The surface covered by the binder was a patch of helices and adjoining loops on a DUF309 domain-containing protein from Bellilinea caldifistulae. It offered aromatic and aliphatic side chains, exposed backbone and several charged groups to an antibody Fv. All structures and binding effects described here were predicted by computation, and none was measured in a laboratory.

Target sequence: MEQSRYGKLHPQAGIGIELFNKGEYFEAHEALELAWREEPGPVREFYRGILQIGVAYHHILNGNYRGAVKMFNRAKKWLAAYPAFYRGVNLAQLKDDALQAEKRLIELGMENIHQFERDLLKPILLEGTPE

Starting design: VH: QVQLVESGGGLVQPGGSLRLSCAASGLPIRFFQLNWVRQAPGKGLEWVSVINVGGQTYYADSVKGRFTISRHNSKNTLYLEMNSLRPEDTAVYYCARLSKGLYPGFAVWGQGTTVTVSS VL: DIQLTQSPSSLSASVGDRVTITCQASQDVSKYLNWYQQKPGKAPKLLIYDANKLETGVPSRFSASGSGTDFTFTISSLQPEDIATYYCQHDYRKSGNPYTFGGGTKVEIK

This is the structural model for those sequences.
Amino acid sequence: MEQSRYGKLHPQAGIGIELFNKGEYFEAHEALELAWREEPGPVREFYRGILQIGVAYHHILNGNYRGAVKMFNRAKKWLAAYPAFYRGVNLAQLKDDALQAEKRLIELGMENIHQFERDLLKPILLEGTPE
Amino acid sequence: QVQLVESGGGLVQPGGSLRLSCAASGLPIRFFQLNWVRQAPGKGLEWVSVINVGGQTYYADSVKGRFTISRHNSKNTLYLEMNSLRPEDTAVYYCARLSKGLYPGFAVWGQGTTVTVSS
Amino acid sequence: DIQLTQSPSSLSASVGDRVTITCQASQDVSKYLNWYQQKPGKAPKLLIYDANKLETGVPSRFSASGSGTDFTFTISSLQPEDIATYYCQHDYRKSGNPYTFGGGTKVEIK
Repeated sequence: MEQSRYGKLHPQAGIGIELFNKGEYFEAHEALELAWREEPGPVREFYRGILQIGVAYHHILNGNYRGAVKMFNRAKKWLAAYPAFYRGVNLAQLKDDALQAEKRLIELGMENIHQFERDLLKPILLEGTPE
Repeated sequence: QVQLVESGGGLVQPGGSLRLSCAASGLPIRFFQLNWVRQAPGKGLEWVSVINVGGQTYYADSVKGRFTISRHNSKNTLYLEMNSLRPEDTAVYYCARLSKGLYPGFAVWGQGTTVTVSS
Repeated sequence: DIQLTQSPSSLSASVGDRVTITCQASQDVSKYLNWYQQKPGKAPKLLIYDANKLETGVPSRFSASGSGTDFTFTISSLQPEDIATYYCQHDYRKSGNPYTFGGGTKVEIK
């Protein structure tokens, strides 16, 4: 239980989350993909789920409606297996933020994707270590 | 490490046509929206056109119906087909990419190619 | 389309002076405003995005503020290498052309 919540991330996954939180989603995807490829253990698909949310956000910003919807759907499948707080990440908040972004994207539709409000693309919240 | 290089500019008579190219390196253009921005001699910057990843295109009113933006993803090249050229289209034409971040401005620019429309 | 009006159109100042440029949008553009530097014969360079954020590698003497319709760009201590024309540009994509530039402000050294 404690290891699942406060366990370590691959160094490249840490870099990927920092890039994600700067809004550099293409580069975040590259770092998280490297972590995913090198990971033999249970955290592997956690990295894949996060990188797919990042790719969805990238697609929104670059006007790729179908790519964004596809990546949101894939990310949900991978992240369903992980608890609300995992490896220092508030995953529950990330999943809720991604759901709200997806709902807004679908509401706008393909022809109005350029109107997507960038403030809906929220950073990943990290937990501090308990004192 | 990302570079954009424009080419295809030149002298053309009013009513003529020209195709500009923008070759990208260090950047797979299929993942990014791409823009043309122009600057007439002694004047400010004017946005011309954008193509997004989903294939949608938008144009400034001043060029709508005369200019066509396109790209070839495997050649990593953006194009601007210009028809029915007018003297007021005389400008340096830049291709530009949005920032890679959440808060896009035009962070990557080429050096420009010059189009002169005169008789 | 959203119009951006820069003031002044040109200015001259001494090295070390504080320089202020304004940009007024015809409609609310929230914080979706960027600032560029363009030196003669060169492509524009992004300095500031999202109204007040510095692009990587931009010196700290450059700053900006504002939201909605009124925006300000400041050089706290003008340097010789800051001779350029400065442009504001919106990326508010909800109406009209998604990207419009201001008319520019030419900055010169006395």

Binder residues carry the label VH or VL and are numbered sequentially along each chain; unlabelled residues belong to the target. At the start, CDR-H1 lay against F26 and H58, CDR-H2 followed N62 to N64, and CDR-H3 reached G23, R118 and L121. VL faced the stretch from H114 to R118. Each round tested a substitution in the running best, initially the starting design.

## Round 1: VL R93Y

Predicted affinity decreased with VL R93Y in CDR-L3. The arginine had rested against H114, close to the like charge of R118. Tyrosine kept the H114 contact and removed that charge, and VH Y103 moved against R118. However, the VH L102 backbone hydrogen bond to G23 and the VL K94 salt bridge to E117 were lost, which may have outweighed any electrostatic relief.

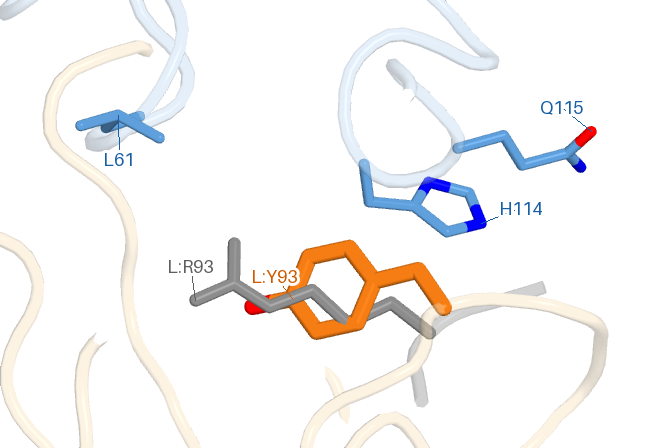
VL R93Y near L61, H114 and Q115, with the old side chain in gray, the new one in orange and target residues in blue. Only one of the repeated predictions is pictured each time, with dashes for its possible hydrogen bonds; the text goes by what most predictions agree on, which may be fewer bonds.

## Round 2: VH G54M

VH G54M, in CDR-H2, was strongly disfavored by the calculation. The glycine had formed a backbone hydrogen bond with G63, whereas the methionine variant could not be placed reliably. Such a close approach between main chains may need the small size or conformational freedom of glycine.

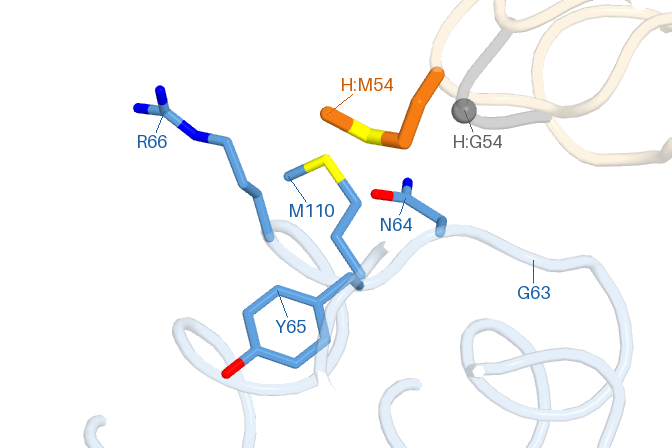
VH G54M beside G63, N64, Y65, R66 and M110.

## Round 3: VH K100L

The CDR-H3 substitution VH K100L was predicted to impair binding severely. The lysine had only grazed G23 and E24, yet leucine left the binding mode uncertain. Those light contacts do not explain the result, although a positive charge may suit the acidic neighborhood of E24 and E27.

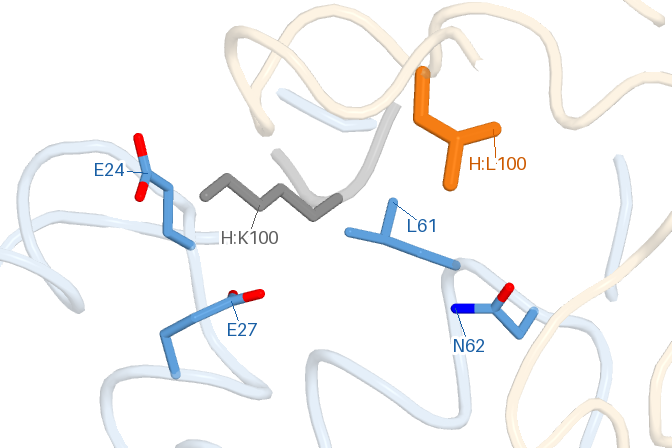
VH K100L, laid onto the earlier design's pose, near E24, E27, L61 and N62.

## Round 4: VH F32L

In CDR-H1, VH F32L was predicted to destabilize the complex greatly. The phenylalanine had nestled against F26 and H58, and no dependable arrangement emerged with leucine. Although also hydrophobic, leucine lacks the broad, flat face that probably suited these aromatic neighbors.

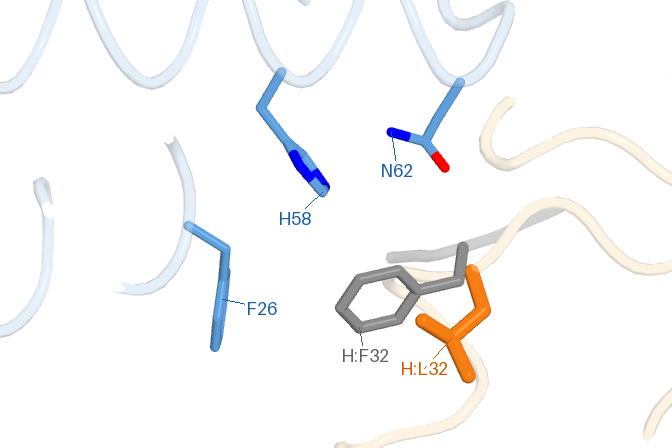
VH F32L with F26, H58 and N62.

## Round 5: VL K94D

Predicted affinity decreased sharply with VL K94D. This CDR-L3 lysine had lain along Q115 and formed a salt bridge with E117; the position of the aspartate variant on the target was unresolved. Reversing the charge plausibly turned attraction to E117 into repulsion.

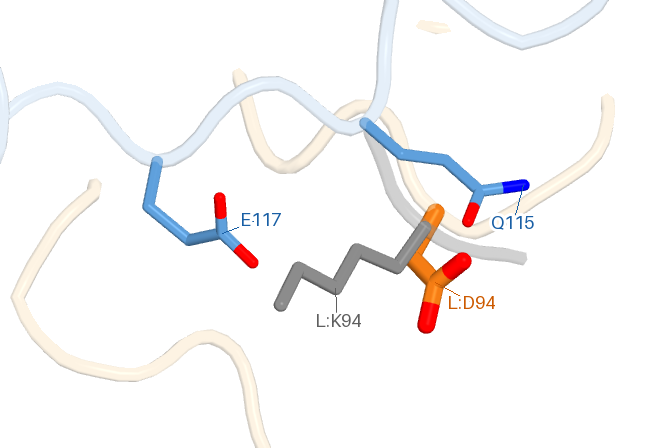
VL K94D next to Q115 and E117.

## Round 6: VH V53T

VH V53T was predicted to diminish binding substantially. The CDR-H2 valine had contacted N62 and N64 while its backbone hydrogen-bonded to that of N62. With threonine, no trustworthy model of the complex was obtained. The side chains are similar in shape, so the cost may have come from enclosing a hydroxyl without a suitable partner.

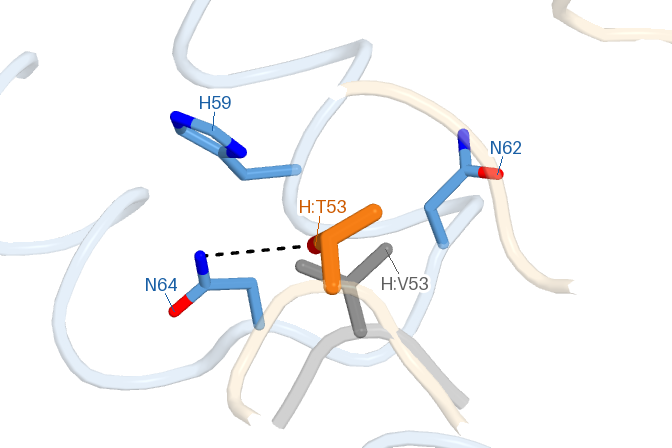
VH V53T among H59, N62 and N64.

## Round 7: VL P98F

VL P98F was predicted to improve binding, and the variant became the running best. The CDR-L3 proline had made no consistent contact with the target, whereas phenylalanine reached H114. An aromatic ring against the imidazole probably added useful packing from a previously idle position.

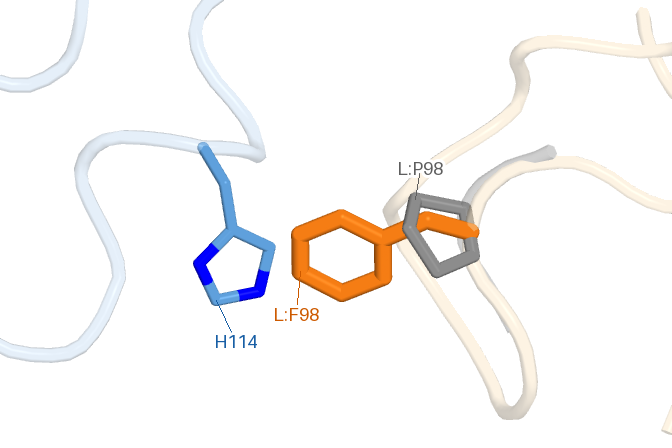
VL P98F and H114.

## Round 8: VL R93G

The calculation strongly disfavored VL R93G. In the running best, this arginine still lay near the positive charge of R118; glycine merely brushed H114 and Q115. VH Y103 gained contact with R118 and a hydrogen bond to D119, but VH L102 lost its backbone bond to G23 and its packing against L61 and R118. Both replacements of VL R93 thus disturbed CDR-H3, suggesting that the arginine helped to organize the loops despite its charge.

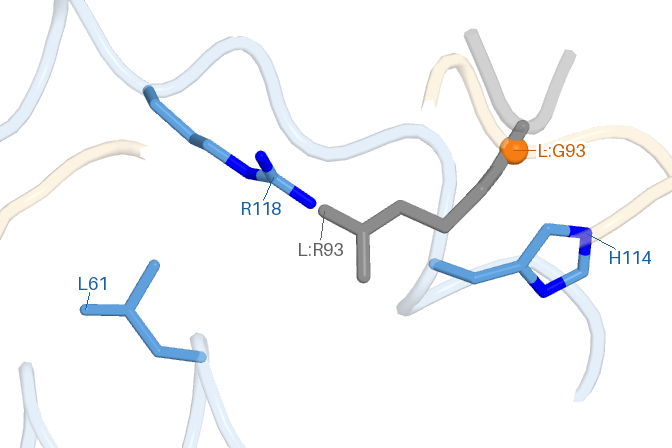
VL R93G in the vicinity of L61, H114 and R118.

## Round 9: VH G101Y

A large decrease in predicted affinity followed VH G101Y in CDR-H3. The glycine had skimmed G23, E24 and L61. Tyrosine settled against E24 and VH Y103 met R118, but VH K100 lost contact with E27 and VH L102 with R118. The added bulk appeared to displace neighbors whose contacts were worth more than the new ones.

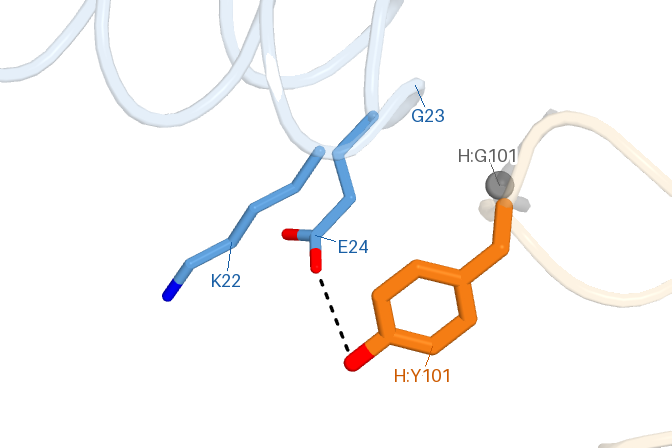
VH G101Y alongside K22, G23 and E24.

## Round 10: VH L102W

VH L102W was predicted to impair binding. The CDR-H3 leucine had fitted among G23, L61, R118 and L121, with a backbone hydrogen bond to G23. Tryptophan instead lay against L61 and H114, and the backbone bond shifted to L61. VL K31 gained a salt bridge to D119 and VL R93 a hydrogen bond to the H114 backbone, while VH K100 left E27 and VL K94 left Q115. The indole was probably too large for the leucine's site.

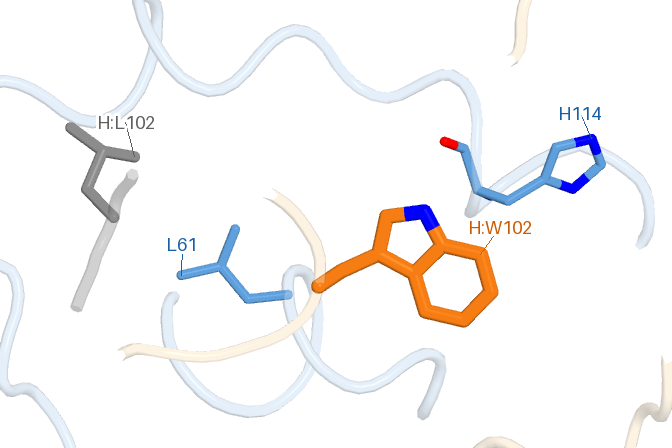
VH L102W near L61 and H114, with the old binder laid onto the new pose.

## Round 11: VL D91R

With VL D91R, the complex was predicted to be greatly destabilized. The CDR-L3 aspartate had formed a salt bridge with R118, and the arginine variant found no well-defined position on the target. The likely cause was the replacement of a counter-charge with a longer, positive side chain facing another arginine.

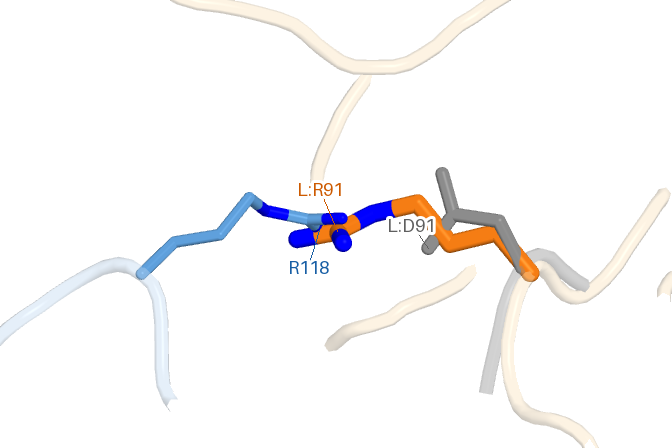
VL D91R, laid onto the earlier design's pose, with R118.

## Round 12: VL Y32H

Predicted affinity increased with VL Y32H, which joined VL P98F in the running best. The CDR-L1 tyrosine had rested against R118; histidine preserved that packing and added a hydrogen bond to the same residue. A neutral imidazole can accept a hydrogen bond from guanidinium, and this apparently outweighed the loss of contacts between VH L102 and L61 and between VL K94 and Q115.

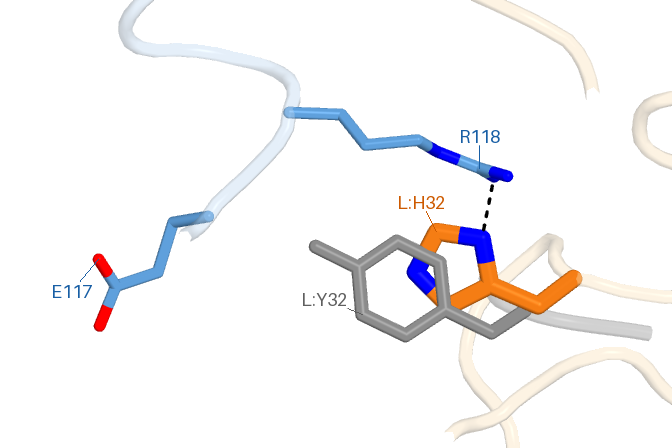
VL Y32H beside E117 and R118.

## Round 13: VH N52S

VH N52S was predicted to diminish binding. Both asparagine and serine lay against G63, so the contacts offered no explanation. The longer amide may have filled the space better or supported the conformation of CDR-H2.

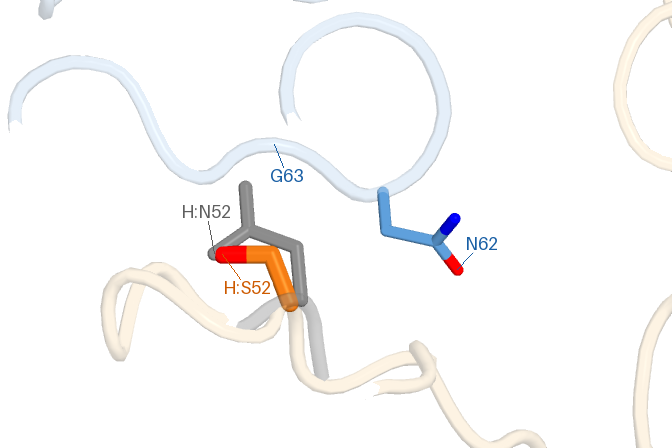
VH N52S next to N62 and G63.

## Round 14: VH Y103K

Predicted affinity was essentially unchanged by VH Y103K, and the running best was retained. This CDR-H3 tyrosine had made only glancing contact with K22 and R118, and lysine engaged nothing consistently. VH L102 regained L61, while VL H32 lost its packing against R118. The position seemed to contribute little directly.

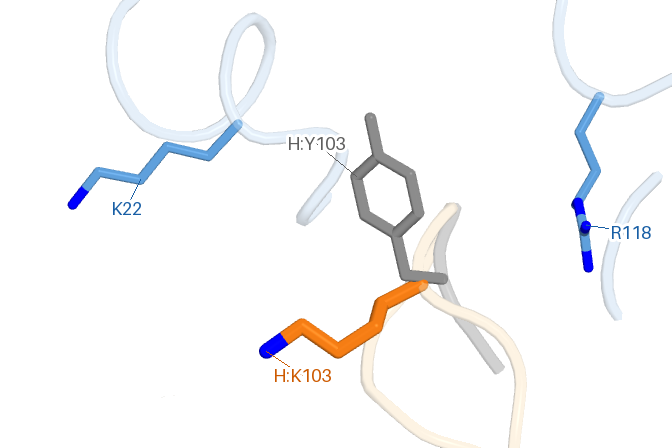
VH Y103K with K22 and R118.

## Round 15: VH P104R

The calculation disfavored VH P104R in CDR-H3. Proline had sat against R118; arginine did so too, but brought a like charge. VH K100 gained a salt bridge to E27 and a backbone hydrogen bond to R118. Meanwhile, VH L102 left G23, its backbone bond moving to L61, and VH Y58 lost a hydrogen bond to H114. Repulsion and the loss of proline's rigidity may both have contributed.

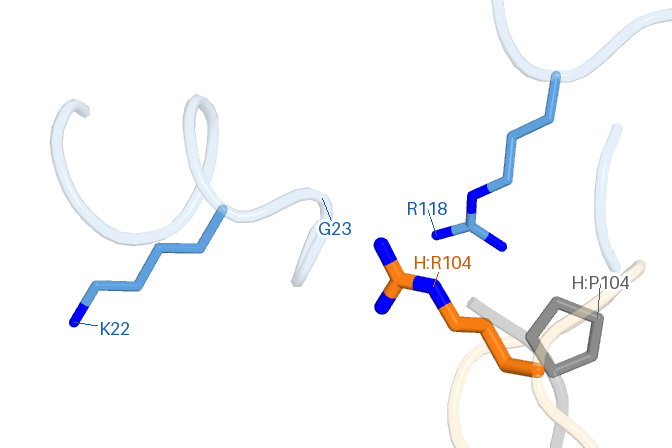
VH P104R near K22, G23 and R118.

## Round 16: VH F32L

Tested again, now alongside the VL substitutions, VH F32L was predicted to impair binding severely. Leucine kept neither the F26 nor the H58 contact of phenylalanine. VH F31 also lost its packing against F26 and its backbone hydrogen bond to H58, and VH Q33 its backbone bond to N62. Although VH L102 regained L61, the ring appeared necessary to seat CDR-H1 as a whole.

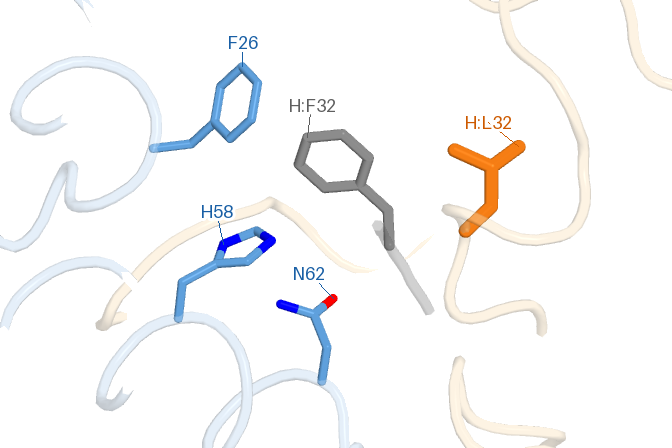
VH F32L shown with F26, H58 and N62.

## Round 17: VH V53A

VH V53A left predicted affinity about the same and was not carried forward. Alanine kept the backbone hydrogen bond and packing with N62 but no longer reached N64. VH L102 regained L61, and VH Y58 lost its hydrogen bond to H114. Together with round 6, this suggested that nonpolar character mattered more here than size, although the backgrounds differed.

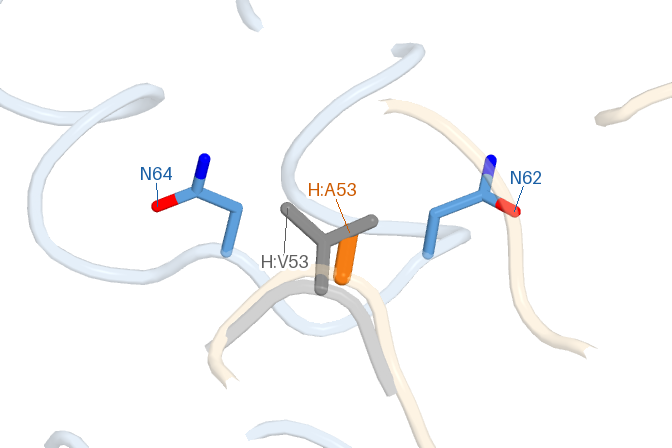
VH V53A beside N62 and N64.

## The final design

The best design overall was that of round 12, carrying VL P98F and VL Y32H. It was predicted to bind far more strongly than the starting design, and its interface was modelled with confidence.

Final design: VH: QVQLVESGGGLVQPGGSLRLSCAASGLPIRFFQLNWVRQAPGKGLEWVSVINVGGQTYYADSVKGRFTISRHNSKNTLYLEMNSLRPEDTAVYYCARLSKGLYPGFAVWGQGTTVTVSS VL: DIQLTQSPSSLSASVGDRVTITCQASQDVSKHLNWYQQKPGKAPKLLIYDANKLETGVPSRFSASGSGTDFTFTISSLQPEDIATYYCQHDYRKSGNFYTFGGGTKVEIK

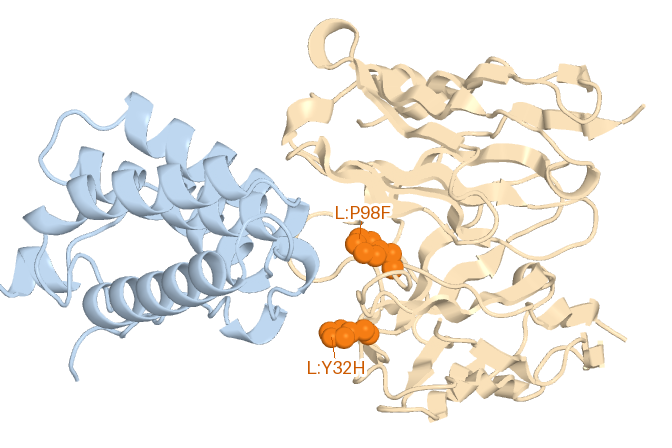
The whole final complex, with the target in pale blue, the binder in pale orange and the side chains that differ from the start as orange spheres.

## What the target wants from a binder

Around R118, the predictions favored acidic and hydrogen-bond-accepting partners. In the final model, VL D50 and VL D91 formed salt bridges with it, VL H32 supplied packing and a hydrogen bond, and VH P104 lay alongside. H114 was well served by aromatic rings, with VL F98 against it and VH Y58 both touching it and hydrogen-bonding to it. F26 and H58 likewise favored the rings of CDR-H1, where leucine could not replace VH F32.

Exposed target backbone appeared to reward a close fit. The calculation favored asparagine at VH 52, a small nonpolar residue at VH 53 and glycine at VH 54 along N62 and G63. Near G23, it favored glycine at VH 101 and leucine at VH 102, which also reached R118 and L121. Lysines at VH 100 and VL 94, near acidic target residues, were preferred to the replacements tried, as was arginine at VL 93. VH 103 tolerated either tyrosine or lysine.

The predictions argued against added bulk at VH 54, 101 or 102, a hydroxyl at VH 53, an acid facing E117 and new arginines facing R118. Extra contacts were predicted to help when they complemented the existing pose, but not when they pulled VH L102 away from G23 or R118.